The target was a bacterial protein containing a DUF302 domain; the sequence used may cover just that domain.

Target sequence: MKIKSYNNIFAVLLGGILLLGMSAPEESKDQEDNSKILVEIFLATQHKQNLAQIKKEFESFSITNVRAQFFRAGNPPQNIAIGKNITAPVARLAIKIAIDYNRGIKMLLPEERLSPNYIAIGTSIFDELFQVAISPEDLERLSDPSLTTSQFHALYKHLTGEDKRPQ

The site spanned several strands and neighbouring loops, mixing aromatic side chains with charged and polar ones. The binder was a helical miniprotein of 64 residues.

Starting binder sequence: SQEEKLKIILERVERVMEKMGVDEEDREDVLEKAERFFSTRLGFNVEKITDDQLRLLVEEFLDT

Backbone model:
Amino acid sequence: MKIKSYNNIFAVLLGGILLLGMSAPEESKDQEDNSKILVEIFLATQHKQNLAQIKKEFESFSITNVRAQFFRAGNPPQNIAIGKNITAPVARLAIKIAIDYNRGIKMLLPEERLSPNYIAIGTSIFDELFQVAISPEDLERLSDPSLTTSQFHALYKHLTGEDKRPQ
Amino acid sequence: SQEEKLKIILERVERVMEKMGVDEEDREDVLEKAERFFSTRLGFNVEKITDDQLRLLVEEFLDT
């Protein structure tokens, strides 16, 4: 009895095609989108010396368009803006920076109001018209390193949902 | 369009700075910050933004 080799050849061809298709789109999408990201960081002037290290951390994700502004007196608002195309690891870096240099996060800007490739940390008080308060527990949930990018943005949208905003 | 709203709001920021007496040397920097701010926010309603709010924004950007 002879076994036809079609099954073996077919499996190899499917495996090869699937590997090429899957690896190329996924890897390319994540990497390319990061290069388009703009990061704005608002800092109290006492943190000027830390900007170089902050930029290095974003550079590790291929993010080089990092702009800083320094408050001459006082502190920036304790808010963060994370656009919908930002991956979870990059969002967690932005949150870590807000915790380390802006004393945490008390408000989020809804992502539907933001450019998709944009991050702001401690942005303008003018944003208070759009931002939504969160609890320290909510911040811990957003910081969970097990969140995928999809899960991160689902949580972010939940925390900024319509029941949390002015009618 | 977003581009039209951006043009309108930046022209208003310029006029607000002029009325506030902002030094010429500071106006370019404030406009650069305002452009970045408004170009990264989607769906803002130019008609609902008041000149008083723009003055507060200008004051913030002068301080940064």
């Amino acid at each position: 009895m002879k076994i036809k080799s079609y099954n073996n050849i077919f499996a190899v061809l499917l495996g090869g095609i699937l590997l090429l298709g899957m690896s190329a789109p996924e890897e390319s999408k994540d990497q390319e989108d990061n290069s388009k990201i703009l990061v704005e960081i608002f800092l109290a002037t006492q943190h000027k010396q830390n900007l170089a290290q902050i930029k290095k951390e974003f550079e590790s994700f291929s993010i080089t368009n990092v702009r800083a502004q320094f408050f001459r007196a006082g502190n920036p608002p304790q808010n963060i803006a994370i656009g919908k195309n930002i991956t979870a690891p990059v969002a967690r870096l932005a949150i870590k920076i807000a915790i380390d240099y802006n004393r945490g996060i008390k408000m989020l800007l809804p992502e539907e109001r933001l450019s998709p490739n944009y991050i702001a940390i401690g942005t303008s008080i003018f944003d208070e018209l759009f931002q939504v308060a969160i609890s320290p527990e909510d911040l811990e949930r957003l910081s969970d390193p097990s969140l995928t990018t999809s899960q991160f943005h689902a949580l972010y949208k939940h925390l900024t949902g319509e029941d949390k905003r002015p009618q | 369009s977003q581009e039209e709203k951006l043009k309108i709001i930046l022209e208003r920021v310029e006029r607000v700075m002029e009325k506030m007496g902002v030094d010429e040397e500071d106006r370019e920097d404030v406009l650069e910050k305002a452009e970045r701010f408004f170009s990264t926010r989607l769906g803002f309603n130019v008609e609902k933004i008041t000149d008083d709010q723009l003055r507060l924004l200008v004051e913030e950007f002068l301080d940064t």

At the start, the binder's second helix lay against target Glu40, Gln69 and Tyr118, and the loop after it followed target Arg113 to Ser115. Binder Phe37, Ile49, Gln53 and Leu57 gathered around target Phe126, while the binder's tail reached target Phe70 to Arg72. Every structure and effect described here came from computational prediction, and none was measured.

## Round 1: D63E

D63E was predicted to be neutral. Binder Asp63, at the end of the third helix, only grazed target Phe70, Phe71 and Arg72, and the longer glutamate did the same. Binder Arg36 picked up contact with target Arg67, but the starting design stayed in place.

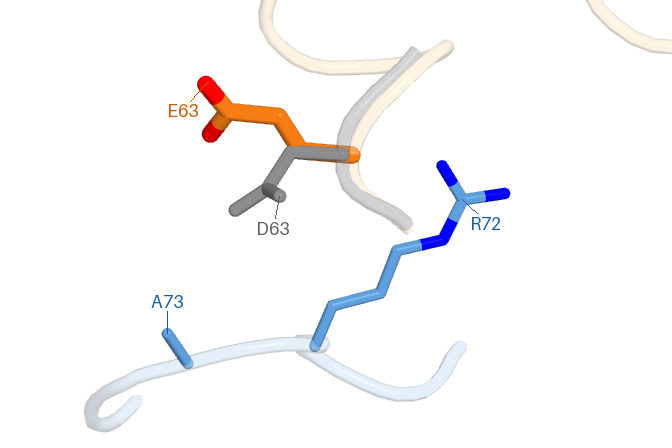
D63E near target Arg72 and Ala73, with the old side chain in gray, the new one in orange and target residues in blue. These views use one predicted model apiece and draw its polar contacts as dashes; the discussion ignores those that don't recur across predictions.

## Round 2: R36D

R36D gave a poorer predicted binder and was dropped. In the second helix, binder Arg36 had rested against target Leu38 and Glu40, forming a salt bridge with Glu40 while sitting near the like charge of target Arg67. Aspartate reversed the arrangement, pairing with Arg67 but facing Glu40. It therefore traded one repulsion for another, and the lost packing probably tipped the balance.

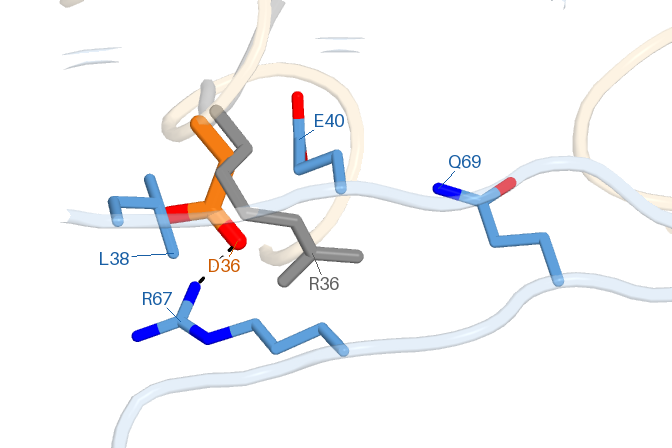
R36D with target Leu38, Glu40, Arg67 and Gln69.

## Round 3: E60F

With E60F, the design ranked higher. Binder Glu60, in the third helix, had hydrogen-bonded to target Ser124 and the backbone of Ile125. Phenylalanine gave up those bonds and settled among target Phe42, Phe71, Pro77, Thr123 and Ser124. This partly aromatic pocket plausibly suited a nonpolar ring better than a carboxylate, which is costly to bury.

Nearby, binder Phe61 gained contact with target Phe42, and binder Lys33 hydrogen-bonded to target Gln69, although binder Phe37 and Arg41 lost some packing. E60F was carried forward in the best design so far.

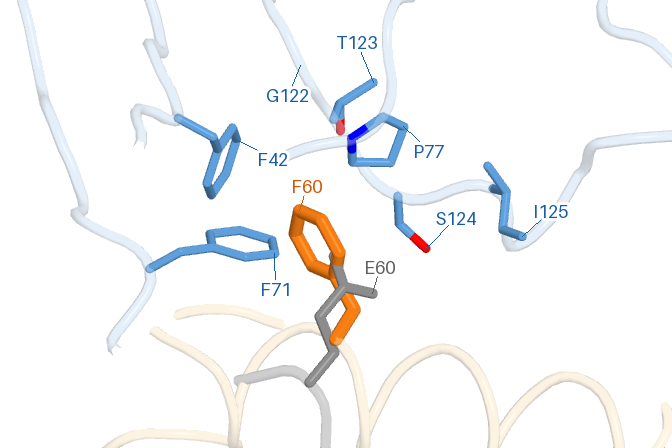
E60F among target Phe42, Phe71, Pro77, Thr123, Ser124 and Ile125.

## Round 4: F60G

F60G made the design far less likely to bind, by the model, and was discarded. Without a side chain, binder position 60 had no lasting hold on the target, and binder Phe38 and Ile49 also came away from target Phe126. Emptying the pocket seemed to loosen the wider interface, and glycine may also have weakened the helix.

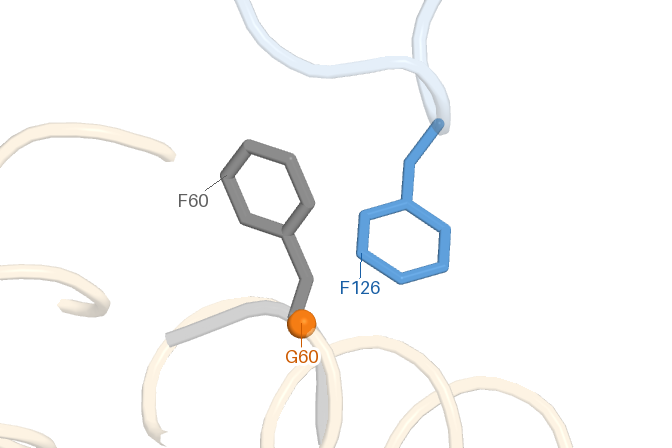
F60G with target Phe126, the old binder overlaid on the new pose.

## Round 5: D63E

Tried with Phe60 in place, D63E left the ranking about level and was not kept. Binder Asp63 now lay against target Phe71 and made a backbone-to-backbone hydrogen bond with target Arg72. Glutamate preserved both, as was reasonable for a similar side chain and a bond made by the main chain.

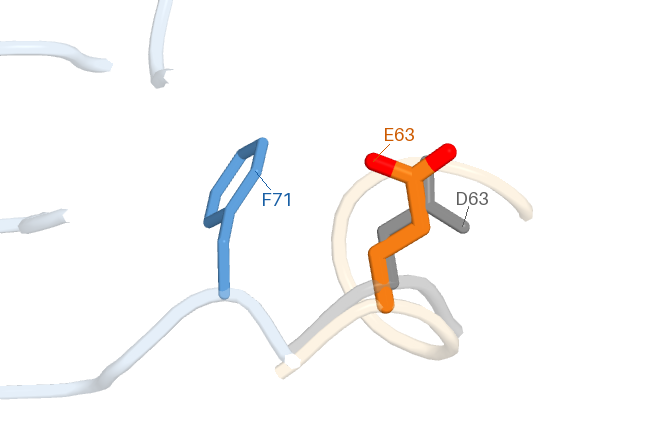
D63E beside target Phe71.

## Round 6: Q53F

Q53F was predicted to be strongly deleterious and was set aside. Binder Gln53, in the third helix, had leaned on target Phe126. With phenylalanine there, the model could not place the binder reliably, so no new contacts could be read. A rigid ring may have crowded the binder residues already surrounding Phe126.

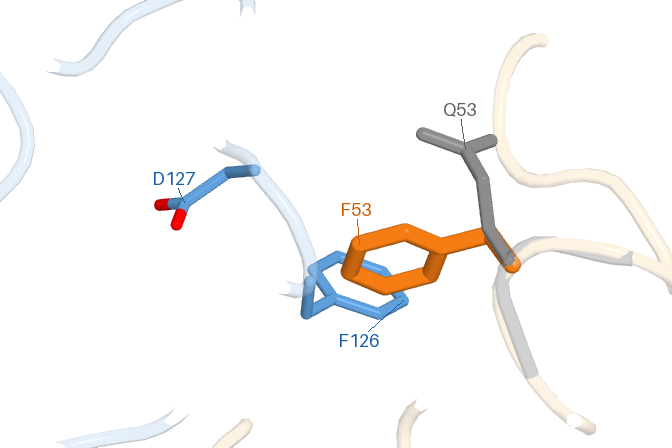
Q53F near target Phe126 and Asp127, the variant overlaid on the earlier design's pose.

## Round 7: R36I

R36I produced a better predicted binder. Isoleucine lost the arginine's salt bridge to target Glu40 and its contact with target Leu38, but still lay against Glu40 and Arg67, now without a repelling charge. An uncharged side chain could plausibly cover the carbon stems of both residues without opposing either, which neither arginine nor aspartate could do. The best design so far became E60F+R36I.

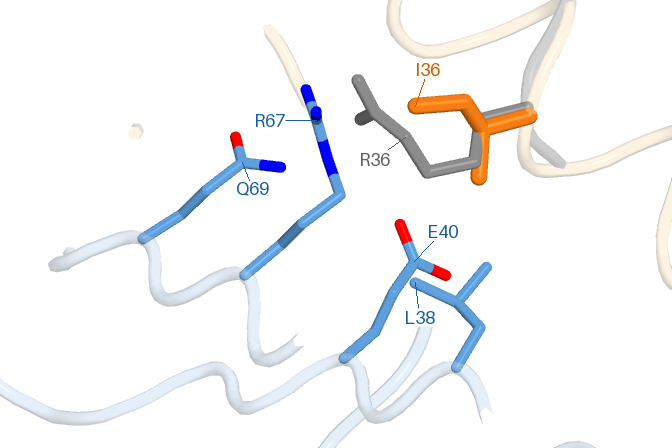
R36I with target Leu38, Glu40, Arg67 and Gln69.

## Round 8: F60L

The F60L variant ranked much lower, so Phe60 stayed. Of the pocket residues that phenylalanine had touched, leucine reached only target Phe71. Binder Lys33 also lost its hydrogen bond to target Gln69, while binder Arg41 regained packing against target Tyr118. Being hydrophobic was apparently not enough here: the pocket seemed to need the reach and flat face of a ring.

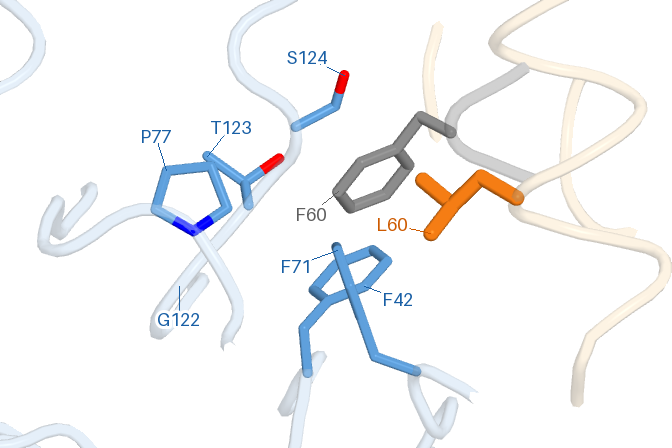
F60L among target Phe42, Phe71, Pro77, Thr123 and Ser124.

## Round 9: D63E

On the E60F+R36I background, D63E again had no appreciable predicted effect and was not adopted. Either acid at binder position 63 made only the main-chain hydrogen bond to target Arg72, leaving the extra length of glutamate with little to contribute.

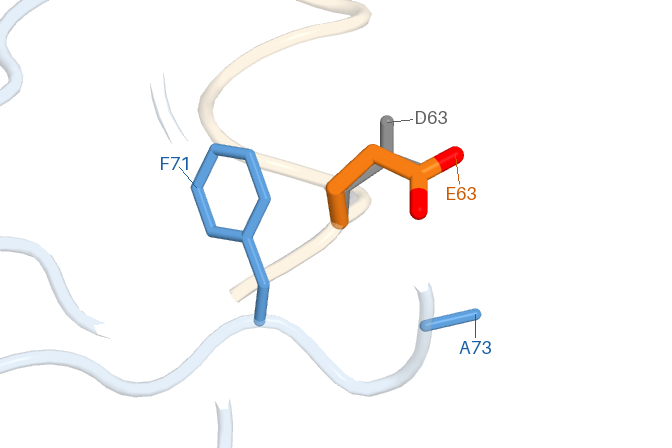
D63E near target Phe71 and Ala73.

## Round 10: Q53W

Q53W yielded a much poorer predicted binder and was dropped. In the best design so far, binder Gln53 both touched target Phe126 and hydrogen-bonded to its backbone. Tryptophan kept the contact but lost the bond, and binder Leu56 parted from target Ile125. Together with Q53F, this suggested that the position suited a slim, polar side chain better than a bulky aromatic one.

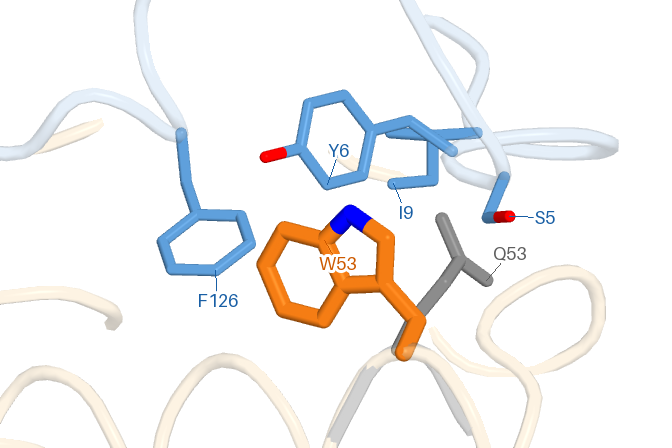
Q53W with target Ser5, Tyr6, Ile9 and Phe126, the old binder overlaid on the new pose.

## Round 11: D63F

By the model, D63F left the design much less likely to bind, and Asp63 was retained. Phenylalanine kept the backbone bond to target Arg72 and added contact with target Phe71 and Ala73, so the contacts did not explain the drop. Since aspartate and glutamate were interchangeable, a negative or polar side chain may have mattered at this end of the binder.

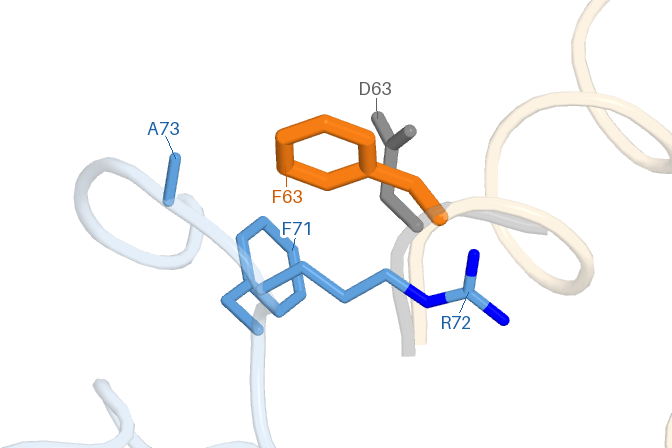
D63F beside target Phe71, Arg72 and Ala73.

## Round 12: I36K

I36K sent the design far down the ranking and was discarded. Binder Ile36 had rested against target Glu40 and Arg67, whereas the lysine variant had no dependable modelled position on the target. Restoring a positive charge beside Arg67 may have contributed. Charge alone could not account for the severity, however, because earlier designs had docked with arginine here.

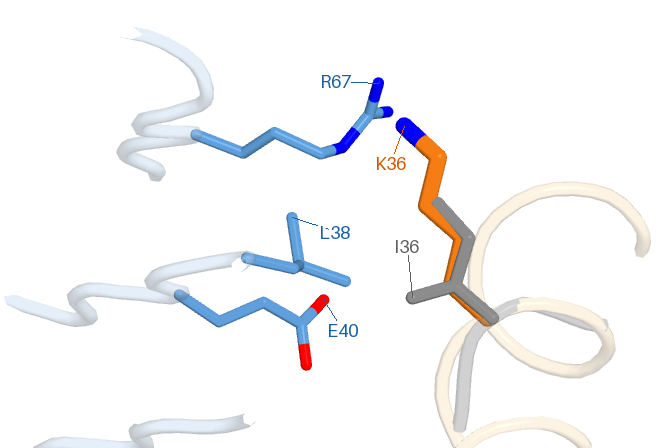
I36K near target Leu38, Glu40 and Arg67, the variant overlaid on the earlier design's pose.

## Round 13: L42V

The prediction for L42V was essentially unchanged, and leucine stayed. Binder Leu42, in the loop after the second helix, made a backbone-to-backbone hydrogen bond with target Arg113 and touched Arg113, Leu114 and Ser115. Valine kept all but the Ser115 contact, while binder Leu56 lost touch with target Ile125. The main-chain bond and a modest nonpolar side chain appeared sufficient.

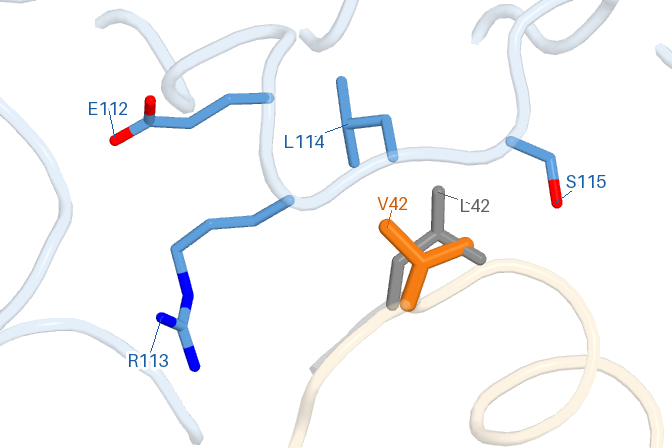
L42V along target Glu112, Arg113, Leu114 and Ser115.

## Round 14: T40N

T40N was predicted to be beneficial. At the end of the second helix, binder Thr40 had made a backbone-to-backbone hydrogen bond with target Ser115 and rested on target Tyr118. Asparagine kept both, and added a side-chain hydrogen bond and packing with Ser115. Its amide, reaching farther than threonine's hydroxyl, probably secured this polar edge of the site. The best design so far became E60F+R36I+T40N.

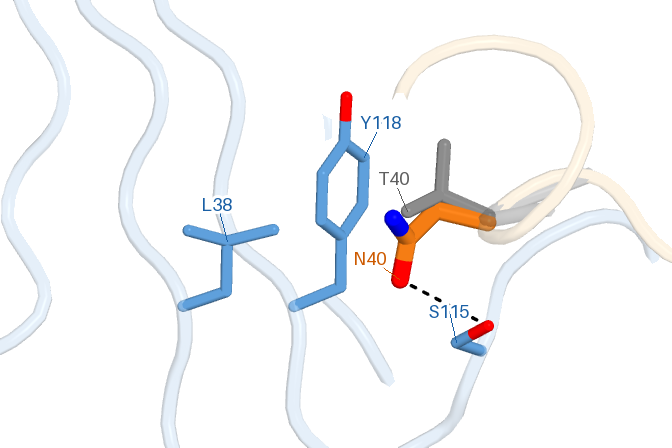
T40N with target Leu38, Ser115 and Tyr118.

## Round 15: R41Y

R41Y proved strongly deleterious in the prediction and was not kept. From the loop, binder Arg41 had hydrogen-bonded to target Tyr118 and Thr123 and formed a salt bridge with target Asp127. Tyrosine exchanged this network for contact with target Leu109, Leu114 and Phe130. Binder Ser39 and Asn40 also lost hydrogen bonds to target Ser115, and binder Leu42 lost packing against target Arg113. Arginine's charged, multi-donor tip seemed to anchor the whole segment.

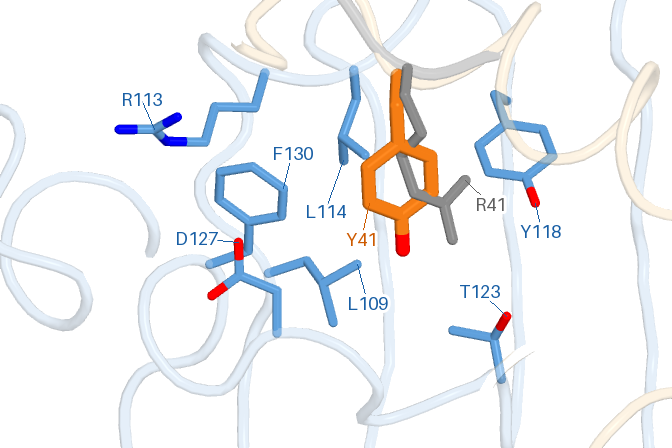
R41Y among target Leu109, Leu114, Tyr118, Thr123, Asp127 and Phe130.

## Round 16: R27I

R27I ranked about the same as the best design so far and was not adopted. Neither arginine nor isoleucine at this position in the binder's second helix made sustained contact with the target, which probably explained why so large a chemical change mattered so little.

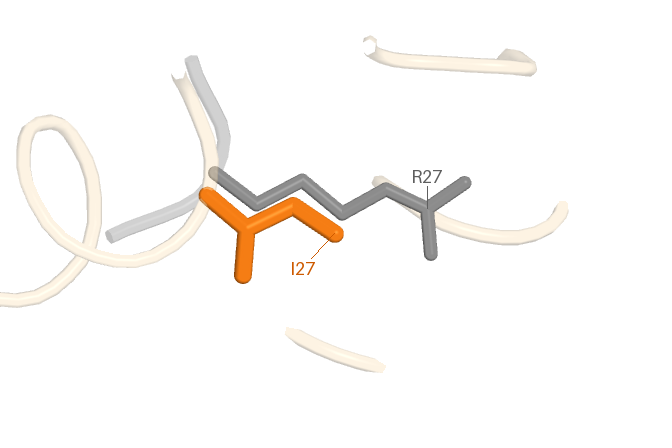
R27I, with no target residue near enough to be drawn.

## The resulting design

The best design overall was E60F+R36I+T40N. It ranked far higher than the start, and its interface was predicted with confidence.

Final binder sequence: SQEEKLKIILERVERVMEKMGVDEEDREDVLEKAEIFFSNRLGFNVEKITDDQLRLLVEFFLDT

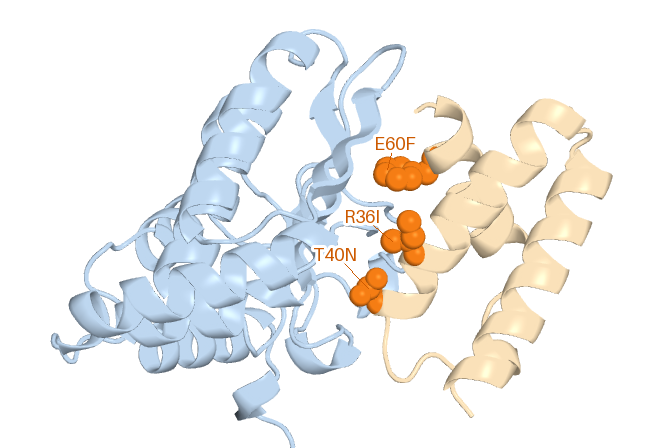
The final complex, with the target in pale blue, the binder in pale orange and side chains that differ from the start as orange spheres.

## What the predictions favored

The predictions favored an aromatic ring at binder position 60, filling the pocket by target Phe42, Phe71 and Pro77, and arginine at binder position 41, linking target Tyr118, Thr123 and Asp127. They preferred uncharged isoleucine at binder position 36, against target Glu40 and Arg67, and asparagine at binder position 40, bonding to target Ser115. Glutamine was the best residue tried at binder position 53, beside target Phe126. Binder Phe37, Phe38, Ile49 and Leu57 also surrounded that ring, but were never varied.

Binder position 42 accepted leucine or valine and position 63 either acid, both bonding to the target through the backbone. The changes to avoid, by the model, were glycine or leucine at binder position 60, charged residues at 36, and aromatic rings at 41, 53 or 63. Added bulk helped where it filled the pocket, while the polar positions tested fared better when they stayed polar, apart from position 36, caught between opposite charges, and position 27, away from the interface.